# A minibinder along the helices of FAM33A

A single histidine stands at our site on FAM33A, on a helix otherwise rich in aliphatic and charged side chains. That helix, a loop and a second helix form the surface facing our 77-residue, three-helix minibinder. Every structure and every change in binding here comes from a computer model's assessment of predicted interfaces, and none is measured.

The target sequence: MEAEVDKLELMKNPVTLLKELSAIKSRYQTLHTRFKPIAVEQKETKGHICVILNKTMTMIQELQKLTDMELSPLTEEEKTAEKQLKSHMPDL

The starting binder: MSEEERRRLERLIEEIERALARVRRAAGRGSSELAEAIRALAEAMLRFRRAFPPDEPSVRIVQRRPFSLLEEIASSL

This is the structural model for those sequences.
């Protein structure tokens, strides 16, 4: 039994009750179908982006040593973003 | 994520891994070969970003850093 449903309105017509329950279920399923995959995709994509960034920056550091180049320093915005990103990726 | 999207993600990551390996091989060779490999890496990373753009501002900011650095290195070769 769906507790807390307005029993007076729903008891007037069993067909109305079935339609309302079906509509609620459909709306709930639609929300779960649409939002769950989006949230999962964002989390997985962020993880893959972070791995690629780490590997690429490691390669850049190796290239810096091989080419004896002075790379542009990080801006404050970049330092803040990097710190936040490291907190989401465990230390090596 | 759908199976199709996961497969595309895996292919794009594999392209980046191959490009990283190419850069590593070219690092001890001529400047032209290294610059070409670096540009291939940047292109593979750009394809990934276009297919799966970051939503979070901090990730977007940090993701731009390798592009600018790779371009700086390639231009100096």

The histidine is target H48, and the binder's first helix lies against it. Each round edits two binder positions and is compared with the working design, the best so far.

## The third helix and its neighbours

We begin with E72N/I73L, which ranks lower than the start. Binder E72 hydrogen-bonds to target S72, while I73 nestles among target L63, M69 and L71. The model cannot place the variant reliably, so we cannot tell which change matters.

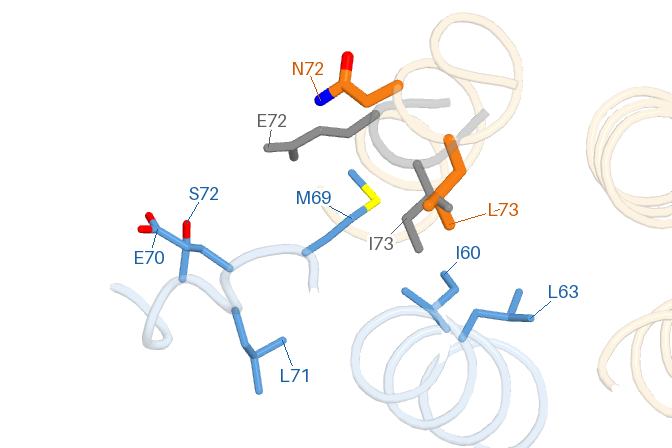
E72N and I73L near target L63, M69, L71 and S72, with old side chains gray, new ones orange and target residues blue. Each close-up shows one of several predicted models, with close polar atoms joined by dashes; the text counts only contacts that most of the models share.

Next, D55P/L69A is predicted to diminish binding. Proline cannot replace the side-chain hydrogen bonding of binder D55, which meets target Q42, and alanine shortens a leucine touching target M57, I60 and L71. No dependable pose emerges.

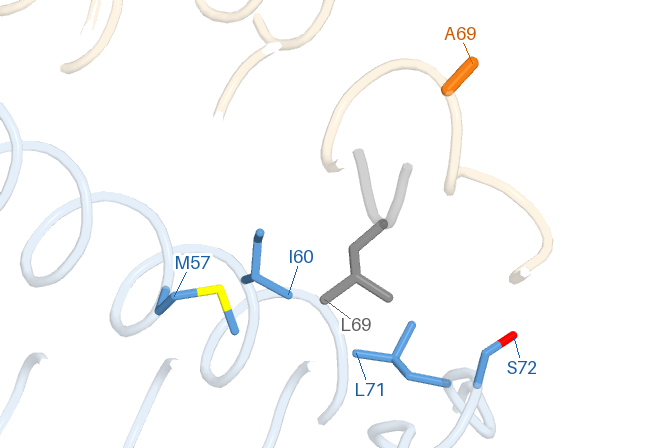
L69A beside target M57, I60, L71 and S72, with the designs overlaid.

R65I/L70I is less likely to bind, by the model. Binder R65 forms a salt bridge with target E78 and hydrogen-bonds to the backbone of target S72, and isoleucine can do neither. Binder L70 rests on target I60. Losing the polar links is a plausible cost, though the variant's placement is uncertain.

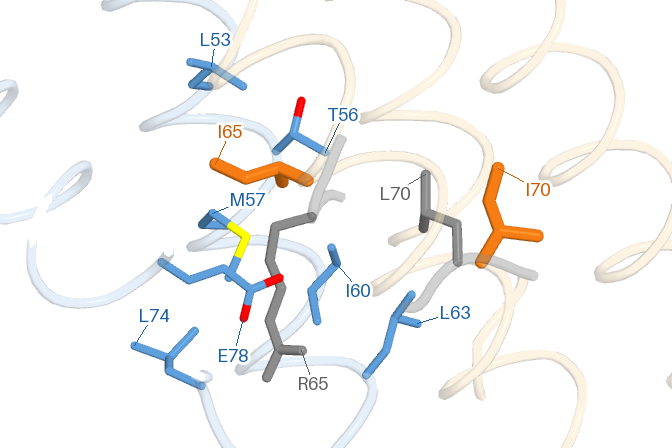
R65I and L70I, overlaid near target M57, I60, L74 and E78.

With M45N/S58Q, affinity is expected to fall. A shorter, polar residue replaces the methionine against target T56, and a longer one replaces the serine beside target A81. Either could disturb the fit, but the docking is too uncertain to say.

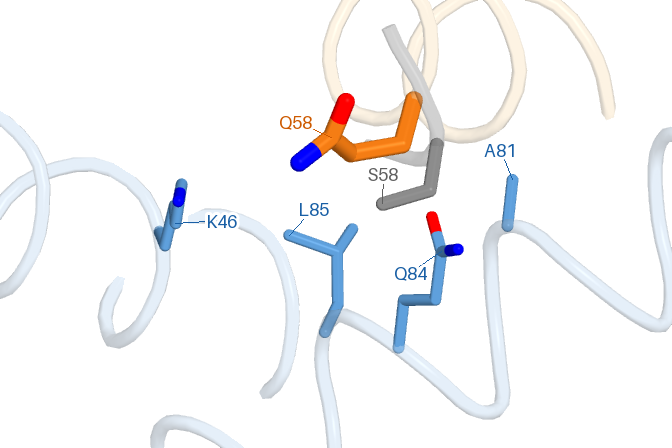
S58Q beside target K46, A81, Q84 and L85.

F48H/P54W also ranks lower, without a settled pose. Binder F48 covers target I49 and I52, a greasy patch that probably suits histidine less well. Tryptophan adds bulk where binder P54 only grazes target I49.

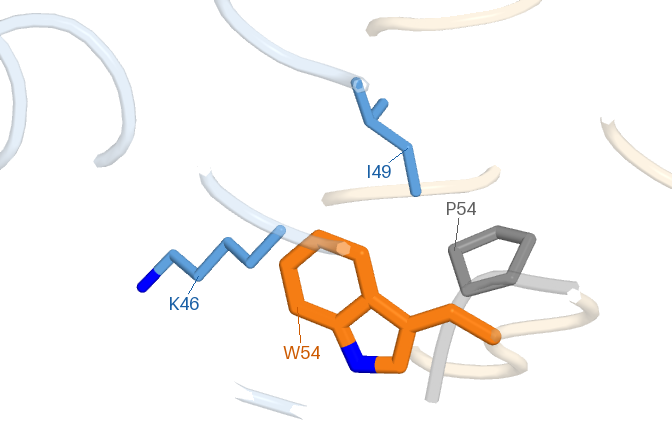
P54W, overlaid near target K46 and I49.

The model predicts L70Y/E72G to be damaging. Tyrosine puts a large ring where leucine meets target I60, while glycine gives up the hydrogen bond to target S72 and tends to loosen a helix. Again we have no trustworthy pose, and the starting binder remains our working design.

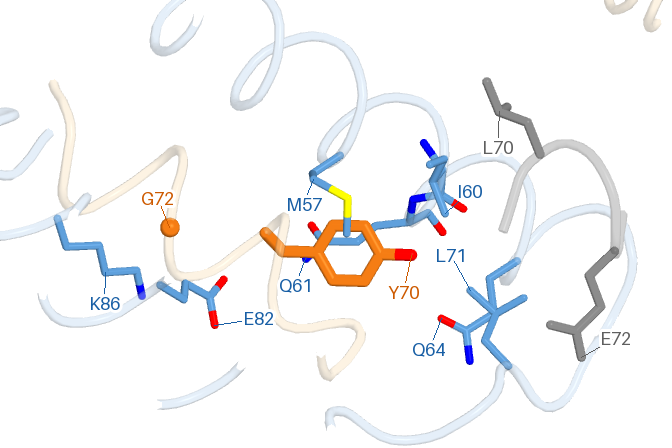
L70Y and E72G, overlaid near target M57, I60, Q64 and L71.

## The edges of the site

E17D/S76R is predicted to boost binding greatly, and it becomes the working design. Binder D17 keeps the salt bridge to target K55, although glutamate's packing there is lost. Binder R76 touches target M69 as serine did and adds a hydrogen bond to the backbone of target E70. That extra reach may help, but the whole binder also shifts, with its second helix meeting target L17 and L21, so neither edit gets sole credit.

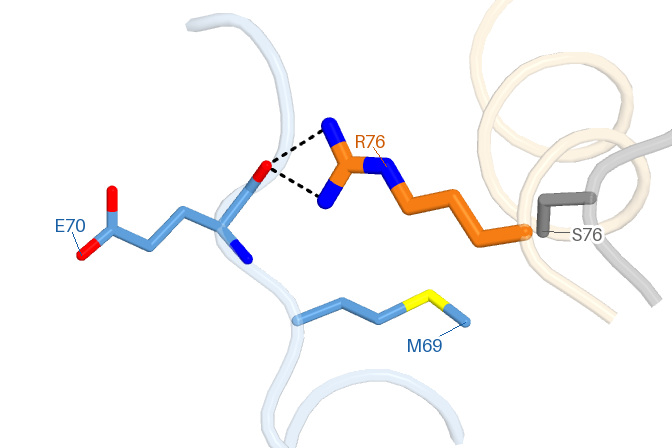
S76R beside target M69 and E70, with the designs overlaid.

E56K/L77F is expected to reduce affinity sharply. Binder E56 pairs with target K46, so lysine would turn attraction into repulsion. Phenylalanine enlarges a terminal leucine that only brushes target P14 and L17. The charge reversal is the natural suspect, though no reliable pose confirms it.

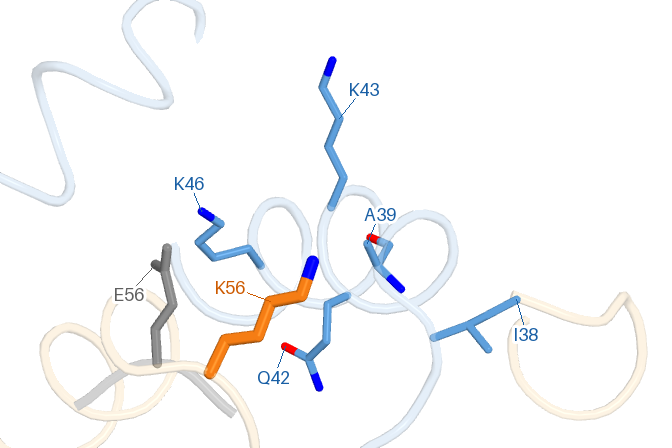
E56K, overlaid near target Q42, K43 and K46.

For A35L/R76I, the ranking is far lower and the placement unresolved. Leucine might crowd target L17, which binder A35 already touches, and isoleucine cannot keep arginine's hydrogen bond to the backbone of target E70.

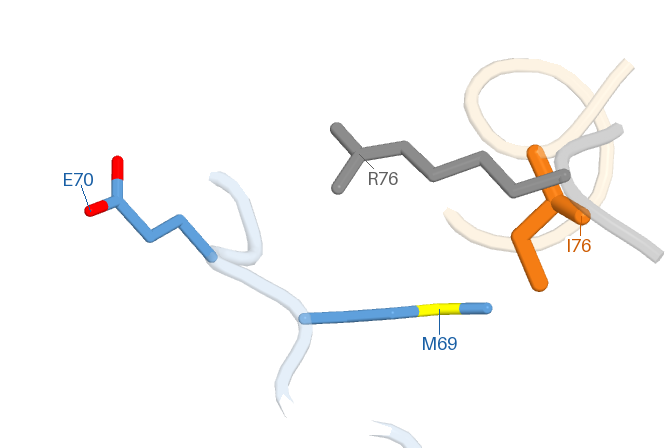
R76I, overlaid near target M69 and E70.

## Around the histidine and the helix faces

I13H/V59I is more likely to bind, by the model, and we carry both edits forward. Binder I13 simply lay against target H48. Histidine hydrogen-bonds to target H48 and K55 while packing against V51 and I52, suggesting that a polar ring suits this mixed surface. Binder I59 keeps valine's contacts with target K46 and I49 and extends to L85. The gain comes despite the binder's loop letting go of target Q42.

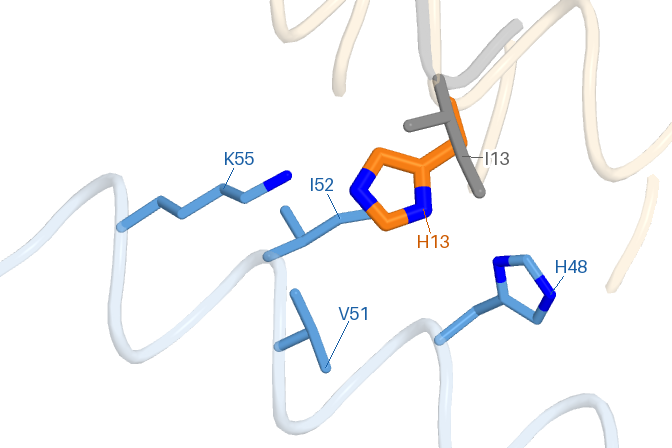
I13H among target H48, V51, I52 and K55.

R49L/Q63T is predicted to be severely damaging. In the working design, binder R49 touches target Y28 and L31 and hydrogen-bonds to the L31 backbone, while Q63 hydrogen-bonds to target Y28. Leucine has no side-chain donor and threonine may be too short, but the model offers no firm pose to check.

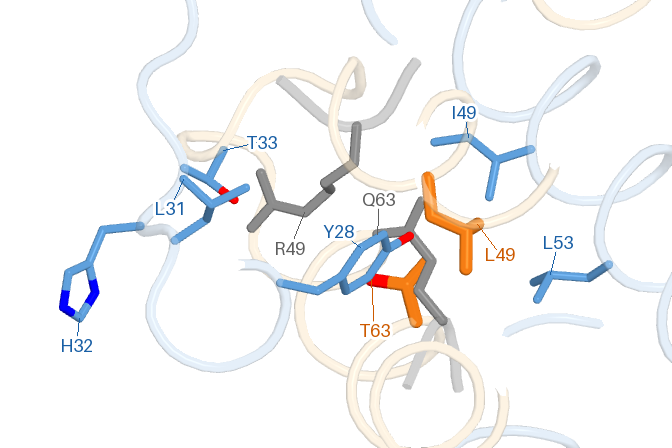
R49L and Q63T, overlaid near target Y28, L31 and I49.

H13I/R49L ranks lower. Isoleucine still touches target H48 and I52 but loses histidine's hydrogen bonds, and binder L49 only skims target Y28 and I49. The salt bridge from binder R6 to target E44 also disappears. This fits a preference for histidine at 13, although the arginine's loss could equally explain it.

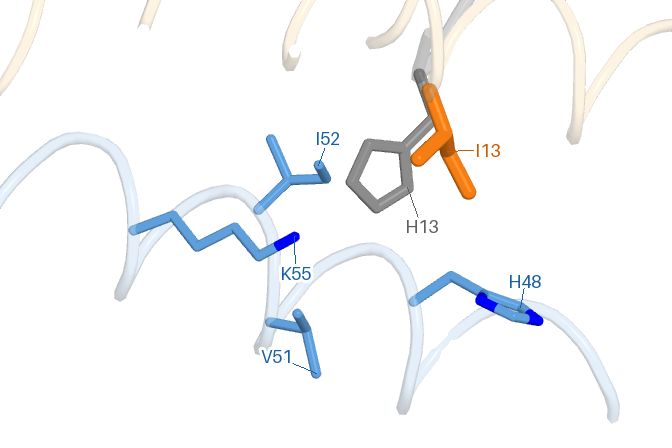
H13I among target H48, V51, I52 and K55.

E10N/R39Q leaves predicted binding about the same, so we keep the working design. Binder position 10 only grazes target H48 either way, and Q39 loses arginine's faint contact with target L17, E20 and L21. Some nearby second-helix contacts fade too, apparently at little cost.

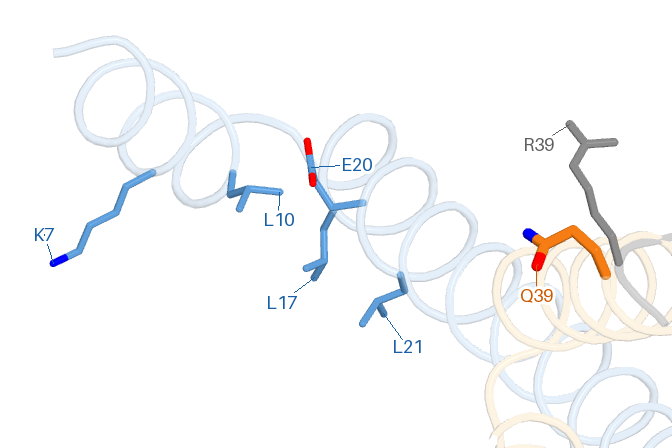
R39Q with target L17, E20 and L21.

## The hydrophobic stretch facing the third helix

I59H/L70F is far less likely to bind, by the model, and yields no reliable pose. Histidine brings a polar ring to where isoleucine meets target K46, I49 and L85, and phenylalanine adds bulk against target I60. Three different replacements for binder L70 have now appeared in losing pairs, which is suggestive without isolating it.

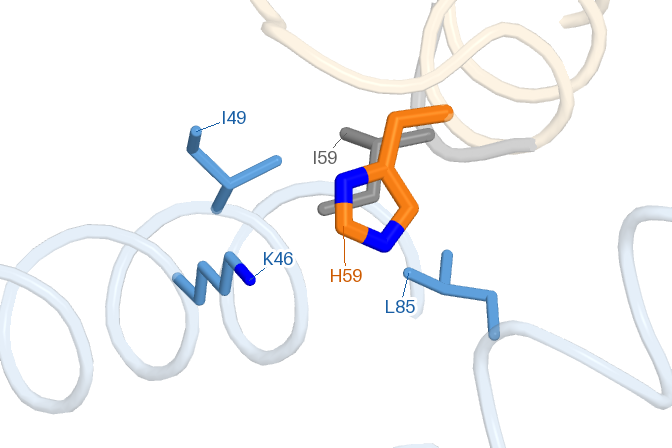
I59H beside target K46, I49 and L85.

P66Q/L69S is expected to enhance affinity and becomes the working design. Binder P66 touched target L53, T56 and M57. Glutamine packs against L53, T56 and I60 and hydrogen-bonds to the L53 backbone, and removing proline may also regularize the binder's helix. Binder S69 retains only the contact with target I60. A large side chain at 69 is therefore not essential in this setting, which cautions us against blaming alanine for the earlier D55P/L69A result.

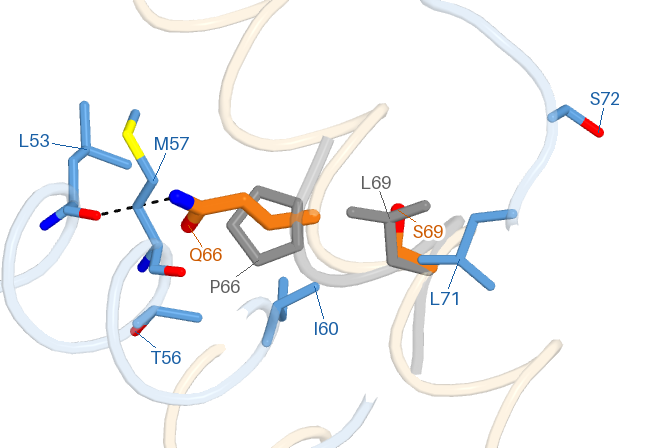
P66Q and L69S near target L53, T56, M57, I60 and L71.

## The charged periphery

E56D/E71L is predicted to be tolerated, with no clear gain, and is not kept. Binder D56 preserves the salt bridge to target K46, suggesting that charge counts for more than length here. Binder position 71 has no lasting target contact in either form.

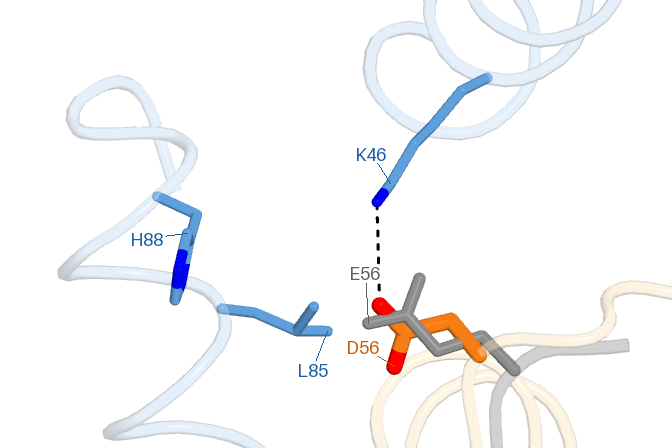
E56D near target K46, L85 and H88.

E15D/R60A ranks about level, and the working design stays. Neither binder position steadily engages the target before or after. Binder I59 slips away from target L85 without evident penalty.

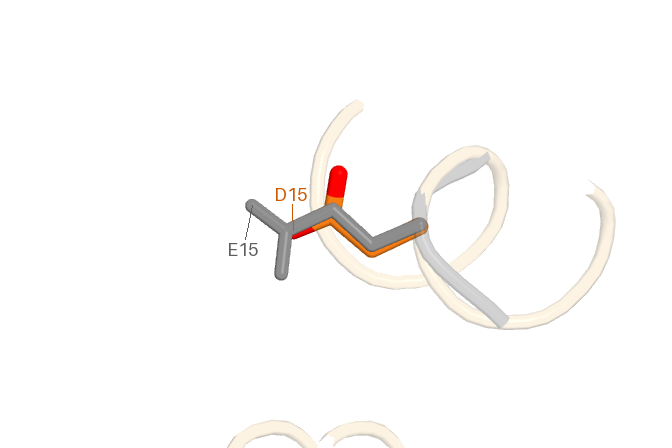
E15D, with no target residue close enough to draw.

## Where the two target helices meet the binder

I61A/Q66P is predicted to diminish binding greatly. Binder I61 spans target E77, E78 and A81, whereas alanine reaches only E77. Proline regains target M57 but gives up the hydrogen bond to the L53 backbone. The binder shifts, and its S58 and V62 lose target L85. Since earlier working designs carried proline at 66, the shortened side chain at 61 may well contribute, but the two effects are not separated.

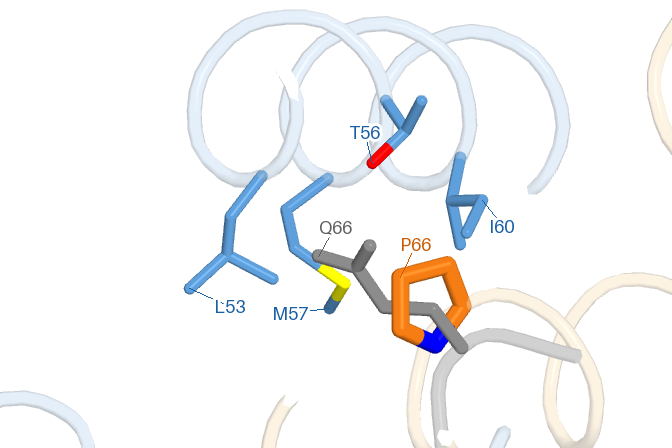
Q66P near target L53, T56, M57 and I60, with the designs overlaid.

## What this target asks of a binder

The best design overall is the one reached with P66Q/L69S. It carries I13H/E17D/V59I/P66Q/L69S/S76R, ranks far higher than the start and has a confidently predicted interface.

Its sequence: MSEEERRRLERLHEEIDRALARVRRAAGRGSSELAEAIRALAEAMLRFRRAFPPDEPSIRIVQRRQFSSLEEIASRL

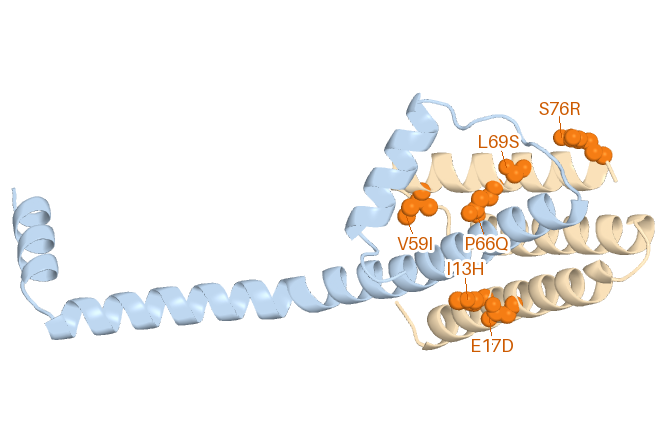
The final complex, with the target pale blue, the binder pale orange and side chains that differ from the start as orange spheres.

The predictions favor a long hydrophobic seam. Binder F48 and I59 cover target I49, I61 and V62 meet target A81, L70 rests on target I60, and I73 fits among target L63, M69 and L71. Binder I16, L20 and V23, never edited, extend the seam along the first helix.

Along that seam, the model favors side chains that both pack and hydrogen-bond: histidine at binder 13 facing target H48 and K55, glutamine at 66 reaching the target L53 backbone, and arginines at 65 and 76 reaching the backbone of the target's loop. Acids at binder 17 and 56 complement target K55 and K46, while serine suffices at 69 alongside Q66. Binder 10, 15, 39, 60 and 71 appear forgiving.

Because every edit came in a pair, the warnings are inferences. The predictions argue against a positive charge facing target K46, polar rings at binder 48 or 59, aromatic bulk at 70, trimming I61, and replacing the arginines at 49, 65 or 76 with purely hydrophobic side chains.